User: How does this 72-residue minibinder sit on its target, a siderophore-interacting protein C-terminal domain-containing protein from Mycetocola reblochoni, or possibly one domain of it?

Target: MSRDPARRDRRDEGGVGGVPAVERLGIGTGAPGTHRASLIVGSSHDVPAIASVIRGLPDTAHGRVFVEAVSPVQIRTLPAHPGLTVTWLLRGVDGGRPALRKGQRLLFAMNAWLAEWLIEGEPAPFVWAGAGDCPLIDPFLAELTRRLDQMR

Starting design: MERRHIHFGSDVPRSQLEAFRDEFIDVSRRGGEVEVREEDGDVVLDLGDVEVRMSEEIFEEFLRIVEEAEEQ

Backbone model:
């Protein structure tokens, strides 16, 4: 089941704890480390979820974490992982307001990373994407999900 | 042009933290990138032209200094 509706999946049944409206993109291989290039993306509001994802990755995983923020005070440390580089992407400020649209830095970073790591004939990368507050990237994530499903 | 590598020890003068705060805010306001990592229990901030290493305690103080400047 690789439908886009999971991005806005809300539980309207009582008795279930709050789950962030985070799209889950996960394509894992059985091979440790050698087939798990990992891309983890979100906004500064996703930091707790991103931290949980990092803790769940094997030590052999490698890849990038991108977190978009507007203000430098939003920058936090994330759990250390020997294979991951964490890059905070700032939207900038122009005239007292954010210079770039929410999600714009993420979209550029995801495209650039995937151009190197999403290769026909190679195992698909693991992708986890939060950024439910960034509707700008919704169409990109929907298409990416479709592509990753085809690579199975 | 050589990248700067700076280590803020526990006795770092506040004026050095304030100078770095100004650089940090400038990079952030220009829409730059900041890599953040942890090495041997220290926080490392990489702004491209400069890499700064400090303890978690100093990092928390640094963030307060940044926050104070942003509120003004």
């Amino acid at each position: 089941m690789s439908r886009d509706p999971a991005r806005r999946d809300r539980r309207d049944e009582g008795g279930v704890g709050g789950v962030p409206a985070v799209e889950r993109l996960g394509i894992g291989t059985g091979a440790p480390g050698t087939h798990r290039a990992s891309l983890i993306v979100g906004s500064s509001h996703d930091v707790p979820a991103i931290a949980s994802v990092i803790r769940g990755l094997p030590d052999t995983a490698h890849g990038r974490v991108f977190v978009e923020a507007v203000s430098p005070v939003q920058i936090r440390t994330l759990p250390a992982h020997p294979g991951l580089t964490v890059t905070w992407l700032l939207r900038g400020v122009d005239g007292g307001r954010p210079a770039l649209r929410k999600g714009q830095r993420l979209l550029f970073a995801m495209n650039a990373w995937l151009a190197e790591w999403l290769i026909e004939g190679e195992p698909a990368p693991f992708v986890w994407a939060g950024a439910g507050d960034c509707p700008l990237i919704d169409p990109f994530l929907a298409e990416l999900t479709r592509r990753l499903d085809q690579m199975r | 042009m050589e990248r700067r590598h700076i280590h803020f020890g526990s006795d770092v003068p506040r004026s050095q933290l304030e100078a770095f705060r100004d650089e940090f805010i400038d990079v952030s306001r220009r829409g730059g990138e900041v890599e953040v990592r942890e090495e041997d229990g220290d926080v490392v901030l990489d702004l491209g032209d400069v890499e700064v290493r400090m303890s978690e305690e100093i990092f928390e103080e640094f963030l307060r200094i940044v926050e104070e400047a942003e509120e003004q």

Expert: The structures and outcomes here all come from computation, not from experiments. The binder's second strand pairs with a target strand, with backbone hydrogen bonds from binder G32, V34 and V36 to target L90, W88 and V86. Binder E33 forms a salt bridge with target R105. Both binder helices rest against the target's stretch from P72 to T77. Each step tests a replacement against the template, meaning the best design so far.

User: Take F59→I in the binder's second helix, where phenylalanine rests on target T77. Which is predicted to bind more tightly, the variant or the template?

Expert: The template. The variant has no reliable modelled placement, so its contacts are unknown. A smaller, beta-branched side chain may fill this space less well than a ring.

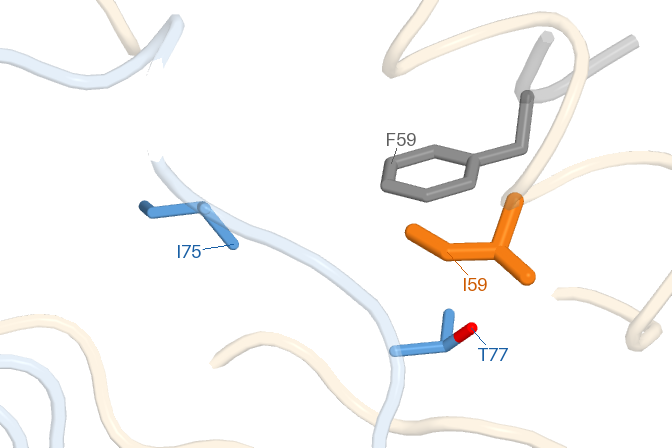
F59→I beside target I75 and T77, with the old side chain gray, the new one orange and target residues blue. The close-ups each come from a single predicted structure, whose polar contacts are dashed; the description keeps to bonds found in a majority of the models.

User: Does F59→W, at that same contact with T77, enhance predicted binding?

Expert: Yes, it does, and W59 enters the template. Tryptophan lies against target I75 instead. Taken with the isoleucine result, this suggests that a broad aromatic side chain suits the position.

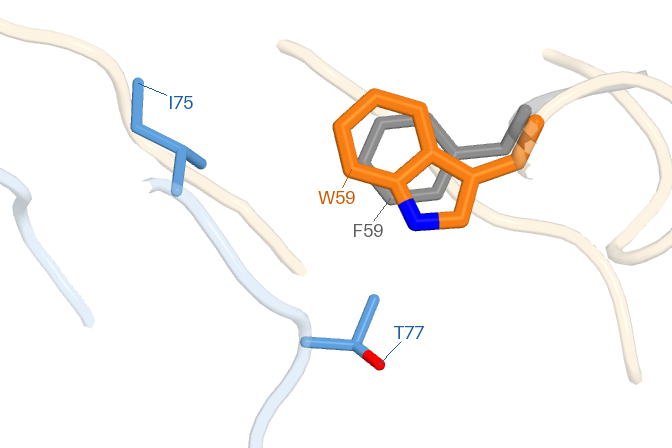
F59→W with target I75 and T77.

User: Binder G32, in the loop before the second strand, makes a backbone hydrogen bond with target L90. Does G32→F hurt predicted binding?

Expert: Yes, badly. The variant cannot be placed on the target with any certainty. Glycine can adopt backbone angles that other residues resist, and it takes little room, so phenylalanine may distort or crowd the approach to the target strand.

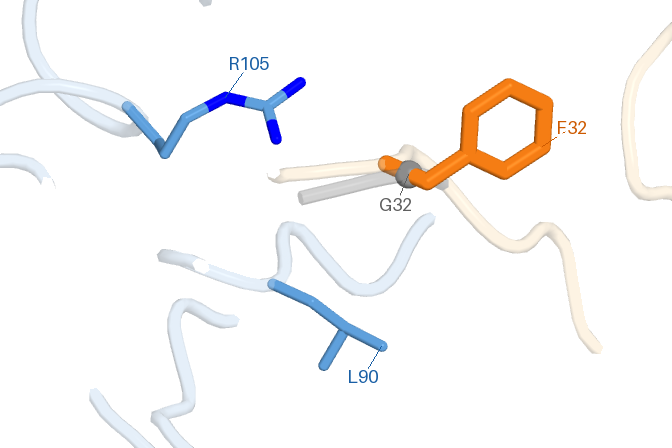
G32→F with target L90 and R105.

User: Suppose L63→M goes into the second helix, where leucine only grazes target I75 and R76. What happens?

Expert: Predicted binding improves greatly, and M63 joins the template. Methionine settles against target V73. Its long, flexible, unbranched side chain probably reaches a nonpolar surface that leucine cannot.

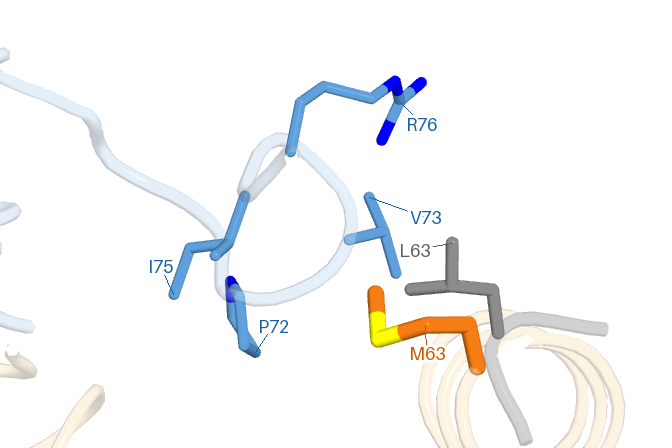
L63→M with target P72, V73, I75 and R76.

User: F24, in the binder's first helix, contacts target P72 and I75. Up, down, or flat: predicted binding after F24→L?

Expert: Up, so the template now carries L24 alongside W59 and M63. Leucine keeps P72 but gives up I75, so the contacts alone do not explain the gain. A smaller nonpolar side chain may fit more comfortably here.

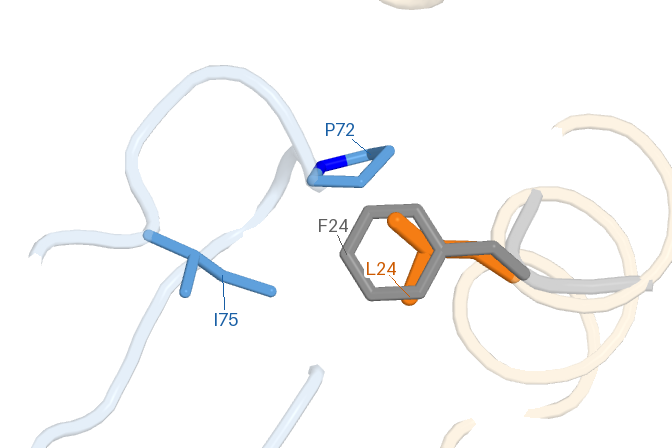
F24→L with target P72 and I75.

User: E67 in the second helix leans on target V73. Comparing the E67→I variant with the template, which should bind more tightly?

Expert: Neither; they look equivalent in the predictions, and E67 stays. Isoleucine also touches V73, while binder W59 picks up target T77. Glutamate's carbon stem may already supply the nonpolar contact that is useful here.

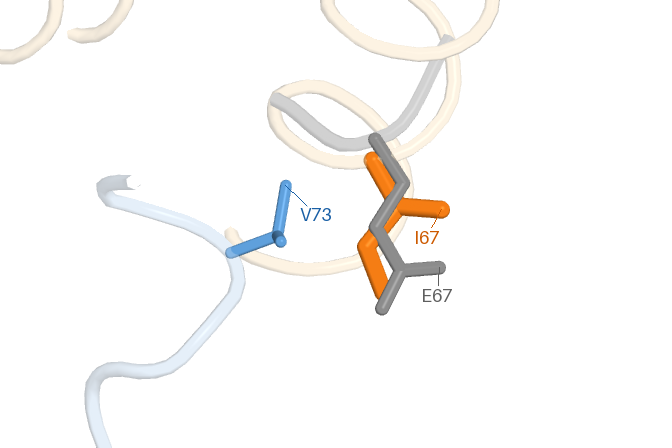
E67→I with target V73.

User: S28, in the first helix, touches target P72 and L90, and its backbone hydrogen-bonds to G92. Does S28→V enhance predicted binding?

Expert: No, it is about the same, and the template keeps serine. Valine retains P72 and L90 and adds target S71, but the G92 bond disappears, as does binder V34's contact with target I75. The gain and losses may cancel.

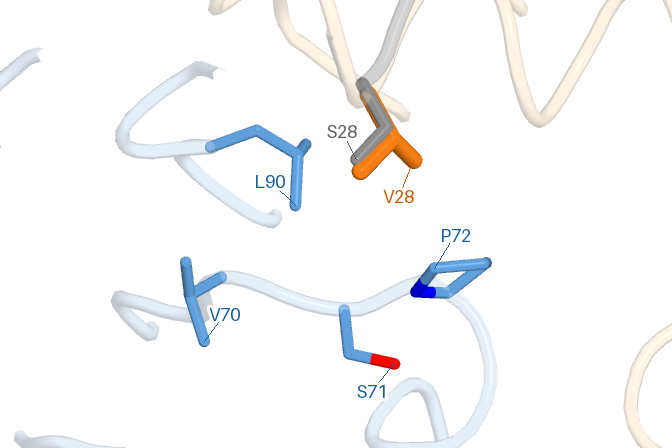
S28→V with target V70, S71, P72 and L90.

User: V66 in the second helix sits against target P72. Does V66→I hurt?

Expert: No, predicted binding is essentially unchanged, so V66 remains. Isoleucine meets target V73 instead. Binder E70 trades its P72 contact for a hydrogen bond to target S71, and binder V34 loses I75. The extra carbon seems to rearrange the packing without improving it.

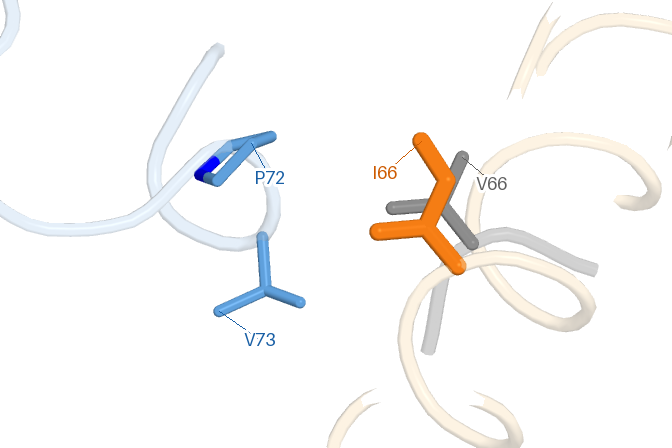
V66→I with target P72 and V73.

User: Suppose S28→A is introduced, at the serine that touches P72 and L90 and bonds to G92. What would binding do?

Expert: Little change is predicted, and S28 is retained. Alanine preserves all those interactions, including the backbone bond. Since valine is tolerated too, the serine hydroxyl appears dispensable.

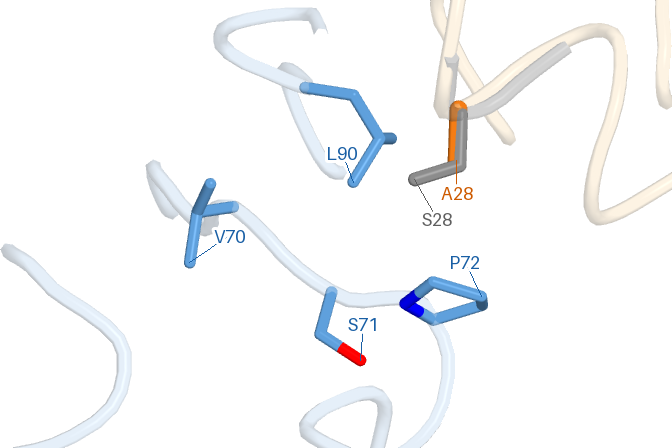
S28→A with target V70, S71, P72 and L90.

User: V43, on the binder's third strand, contacts target T77. Up, down, or flat after V43→H?

Expert: Flat, by prediction, leaving V43 in place. Histidine packs against T77 and hydrogen-bonds to it, but binder E38 loses the packing and hydrogen bond it has with that threonine in the template. One partner apparently just substitutes for another.

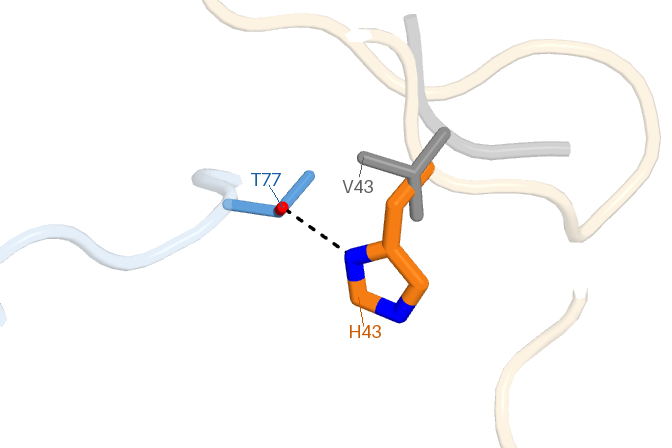
V43→H with target T77.

User: R29, in the first helix, lies against target V93 and shares a backbone hydrogen bond with it. Which has the tighter predicted binding, the R29→F variant or the template?

Expert: The template, by a wide margin. Phenylalanine loses both interactions with V93 and merely brushes target G92. Binder E38 also loses its bond to T77, and E70 its contact with P72. The rigid ring may prevent the backbone from meeting the target's loop.

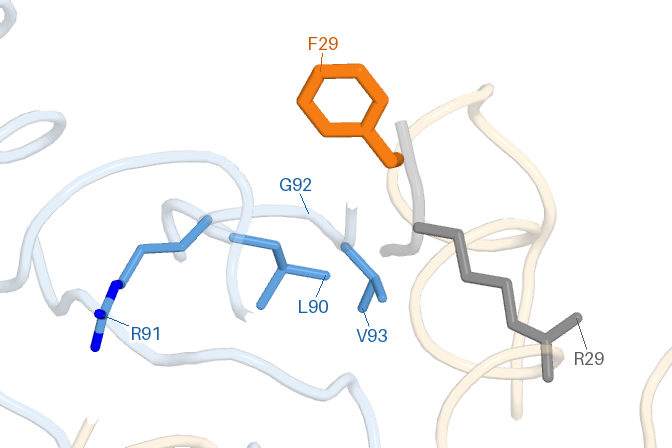
R29→F with target L90, R91, G92 and V93.

User: Does R29→I, at that same meeting point with V93, enhance predicted binding?

Expert: No, it is roughly unaltered, and R29 stays. Isoleucine keeps the backbone bond to V93, although the packing there is lost, along with binder E70's contact with P72. Set beside phenylalanine, this suggests the backbone bond matters more than arginine's charge or packing.

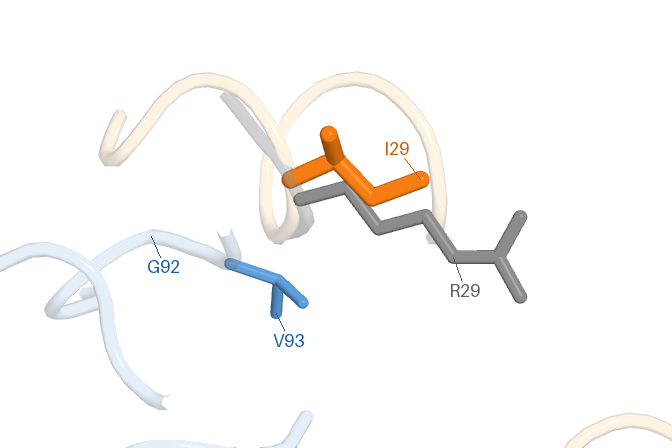
R29→I with target G92 and V93.

User: V36, on the second strand, packs against target T77 and W88 and bonds to V86 through its backbone. Does V36→Y hurt predicted binding?

Expert: Yes, it does. Tyrosine keeps the V86 bond, touches target T77, L78 and V86, and hydrogen-bonds to L78's backbone, while binder W59 gains T77. But the W88 contact goes, as do binder V34's contact with I75, E35's with T85 and E38's bond to T77. The large ring probably unsettles its neighbours along the strand, outweighing what it adds.

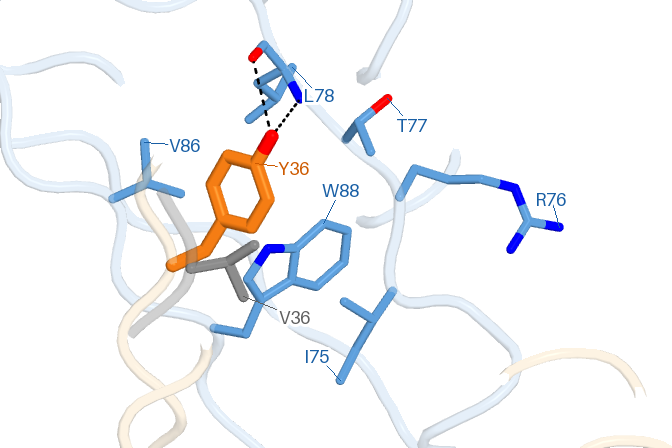
V36→Y with target I75, R76, T77, L78, V86 and W88.

User: Suppose L24→D replaces the first-helix leucine that rests on target P72. What follows?

Expert: Binding is predicted to weaken, so L24 is kept. Aspartate makes no lasting contact with the target, and the binder sits differently. A short, charged side chain is probably a poor partner for proline's nonpolar ring, which both leucine and phenylalanine can cover.

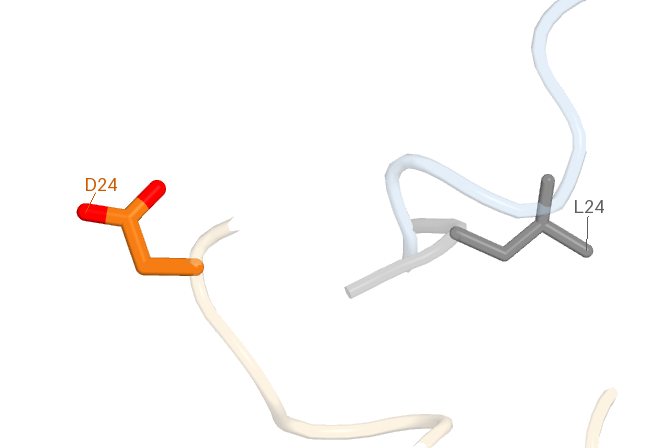
L24→D, with the old binder laid onto the new pose and no target residue near enough to be drawn.

User: E70, near the end of the second helix, touches target P72 and V73. Up, down, or flat after E70→F?

Expert: Flat in the predictions, and E70 remains. Phenylalanine touches the same residues. As at position 67, a more hydrophobic side chain brings no clear benefit, perhaps because this rim of the interface stays partly exposed to water.

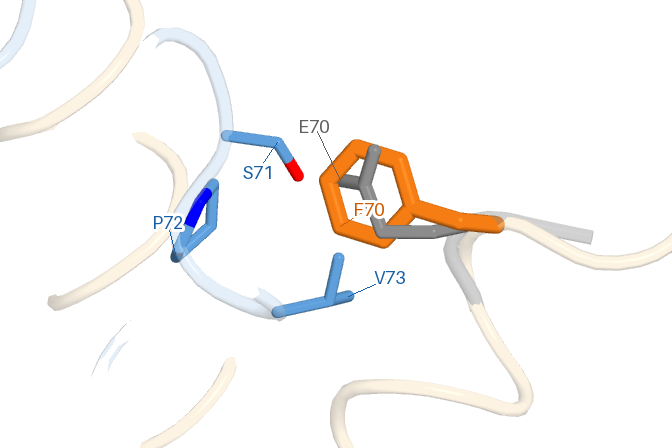
E70→F with target S71, P72 and V73.

User: V34, on the second strand, contacts target I75 and makes a backbone hydrogen bond with W88. Between the V34→A variant and the template, which is expected to bind more tightly?

Expert: The template, by far. Alanine keeps the backbone bond but no longer reaches I75. Binder S28, R29 and E35 also lose their packing against target L90, V93 and T85, respectively. The I75 contact disappears harmlessly in other variants, so the likelier cause is wider loosening when valine's bulk and preference for strands are removed.

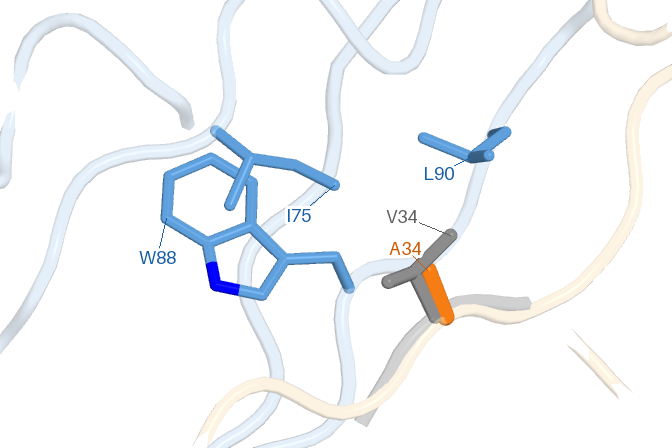
V34→A with target I75, W88 and L90.

User: G31, in the loop after the first helix, hydrogen-bonds through its backbone to target R105. Does G31→E enhance predicted binding?

Expert: No, it reduces it sharply. Glutamate keeps the R105 bond and touches target L100, while binder E70 exchanges P72 for a hydrogen bond to S71. However, binder R29 loses both its packing and its backbone bond with V93. The turn may need glycine's flexibility to hold R29 there, and losing that bond echoes R29→F.

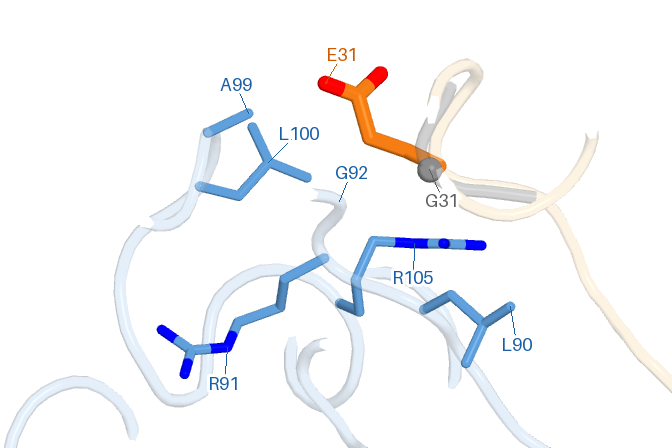
G31→E with target L90, R91, G92, A99, L100 and R105.

User: Which design comes out best overall?

Expert: The template carrying F24→L, F59→W and L63→M. It is predicted to bind far better than the starting design, and its interface is modelled with confidence.

Final design: MERRHIHFGSDVPRSQLEAFRDELIDVSRRGGEVEVREEDGDVVLDLGDVEVRMSEEIWEEFMRIVEEAEEQ

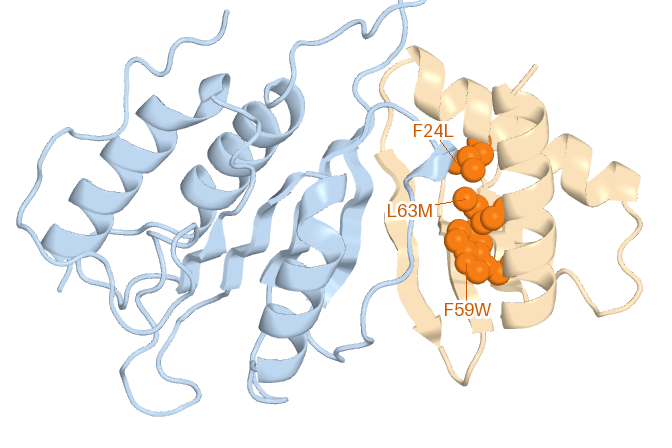
The whole final complex, with the target pale blue, the binder pale orange and side chains that differ from the start as orange spheres.

User: What does this target want from a binder?

Expert: The predictions favor an intact backbone pairing along target V86, W88 and L90, continued by binder R29's bond to V93, with E33's salt bridge to R105 alongside. They favor glycine at binder positions 31 and 32 and valine at 34 and 36.

Around target P72, V73 and I75, they favor nonpolar side chains of the appropriate shape: leucine at 24, flexible methionine at 63 and a large aromatic at 59. W59 has no steady target contact in the final model, so its benefit may partly be indirect. Positions 28, 43, 66, 67 and 70 tolerate the replacements tried without a clear gain.

The changes to avoid, by these predictions, are phenylalanine at 29 or 32, glutamate at 31, alanine at 34, tyrosine at 36, isoleucine at 59 and aspartate at 24. New contacts are not favored when they come at the expense of the paired strand and the loop leading into it.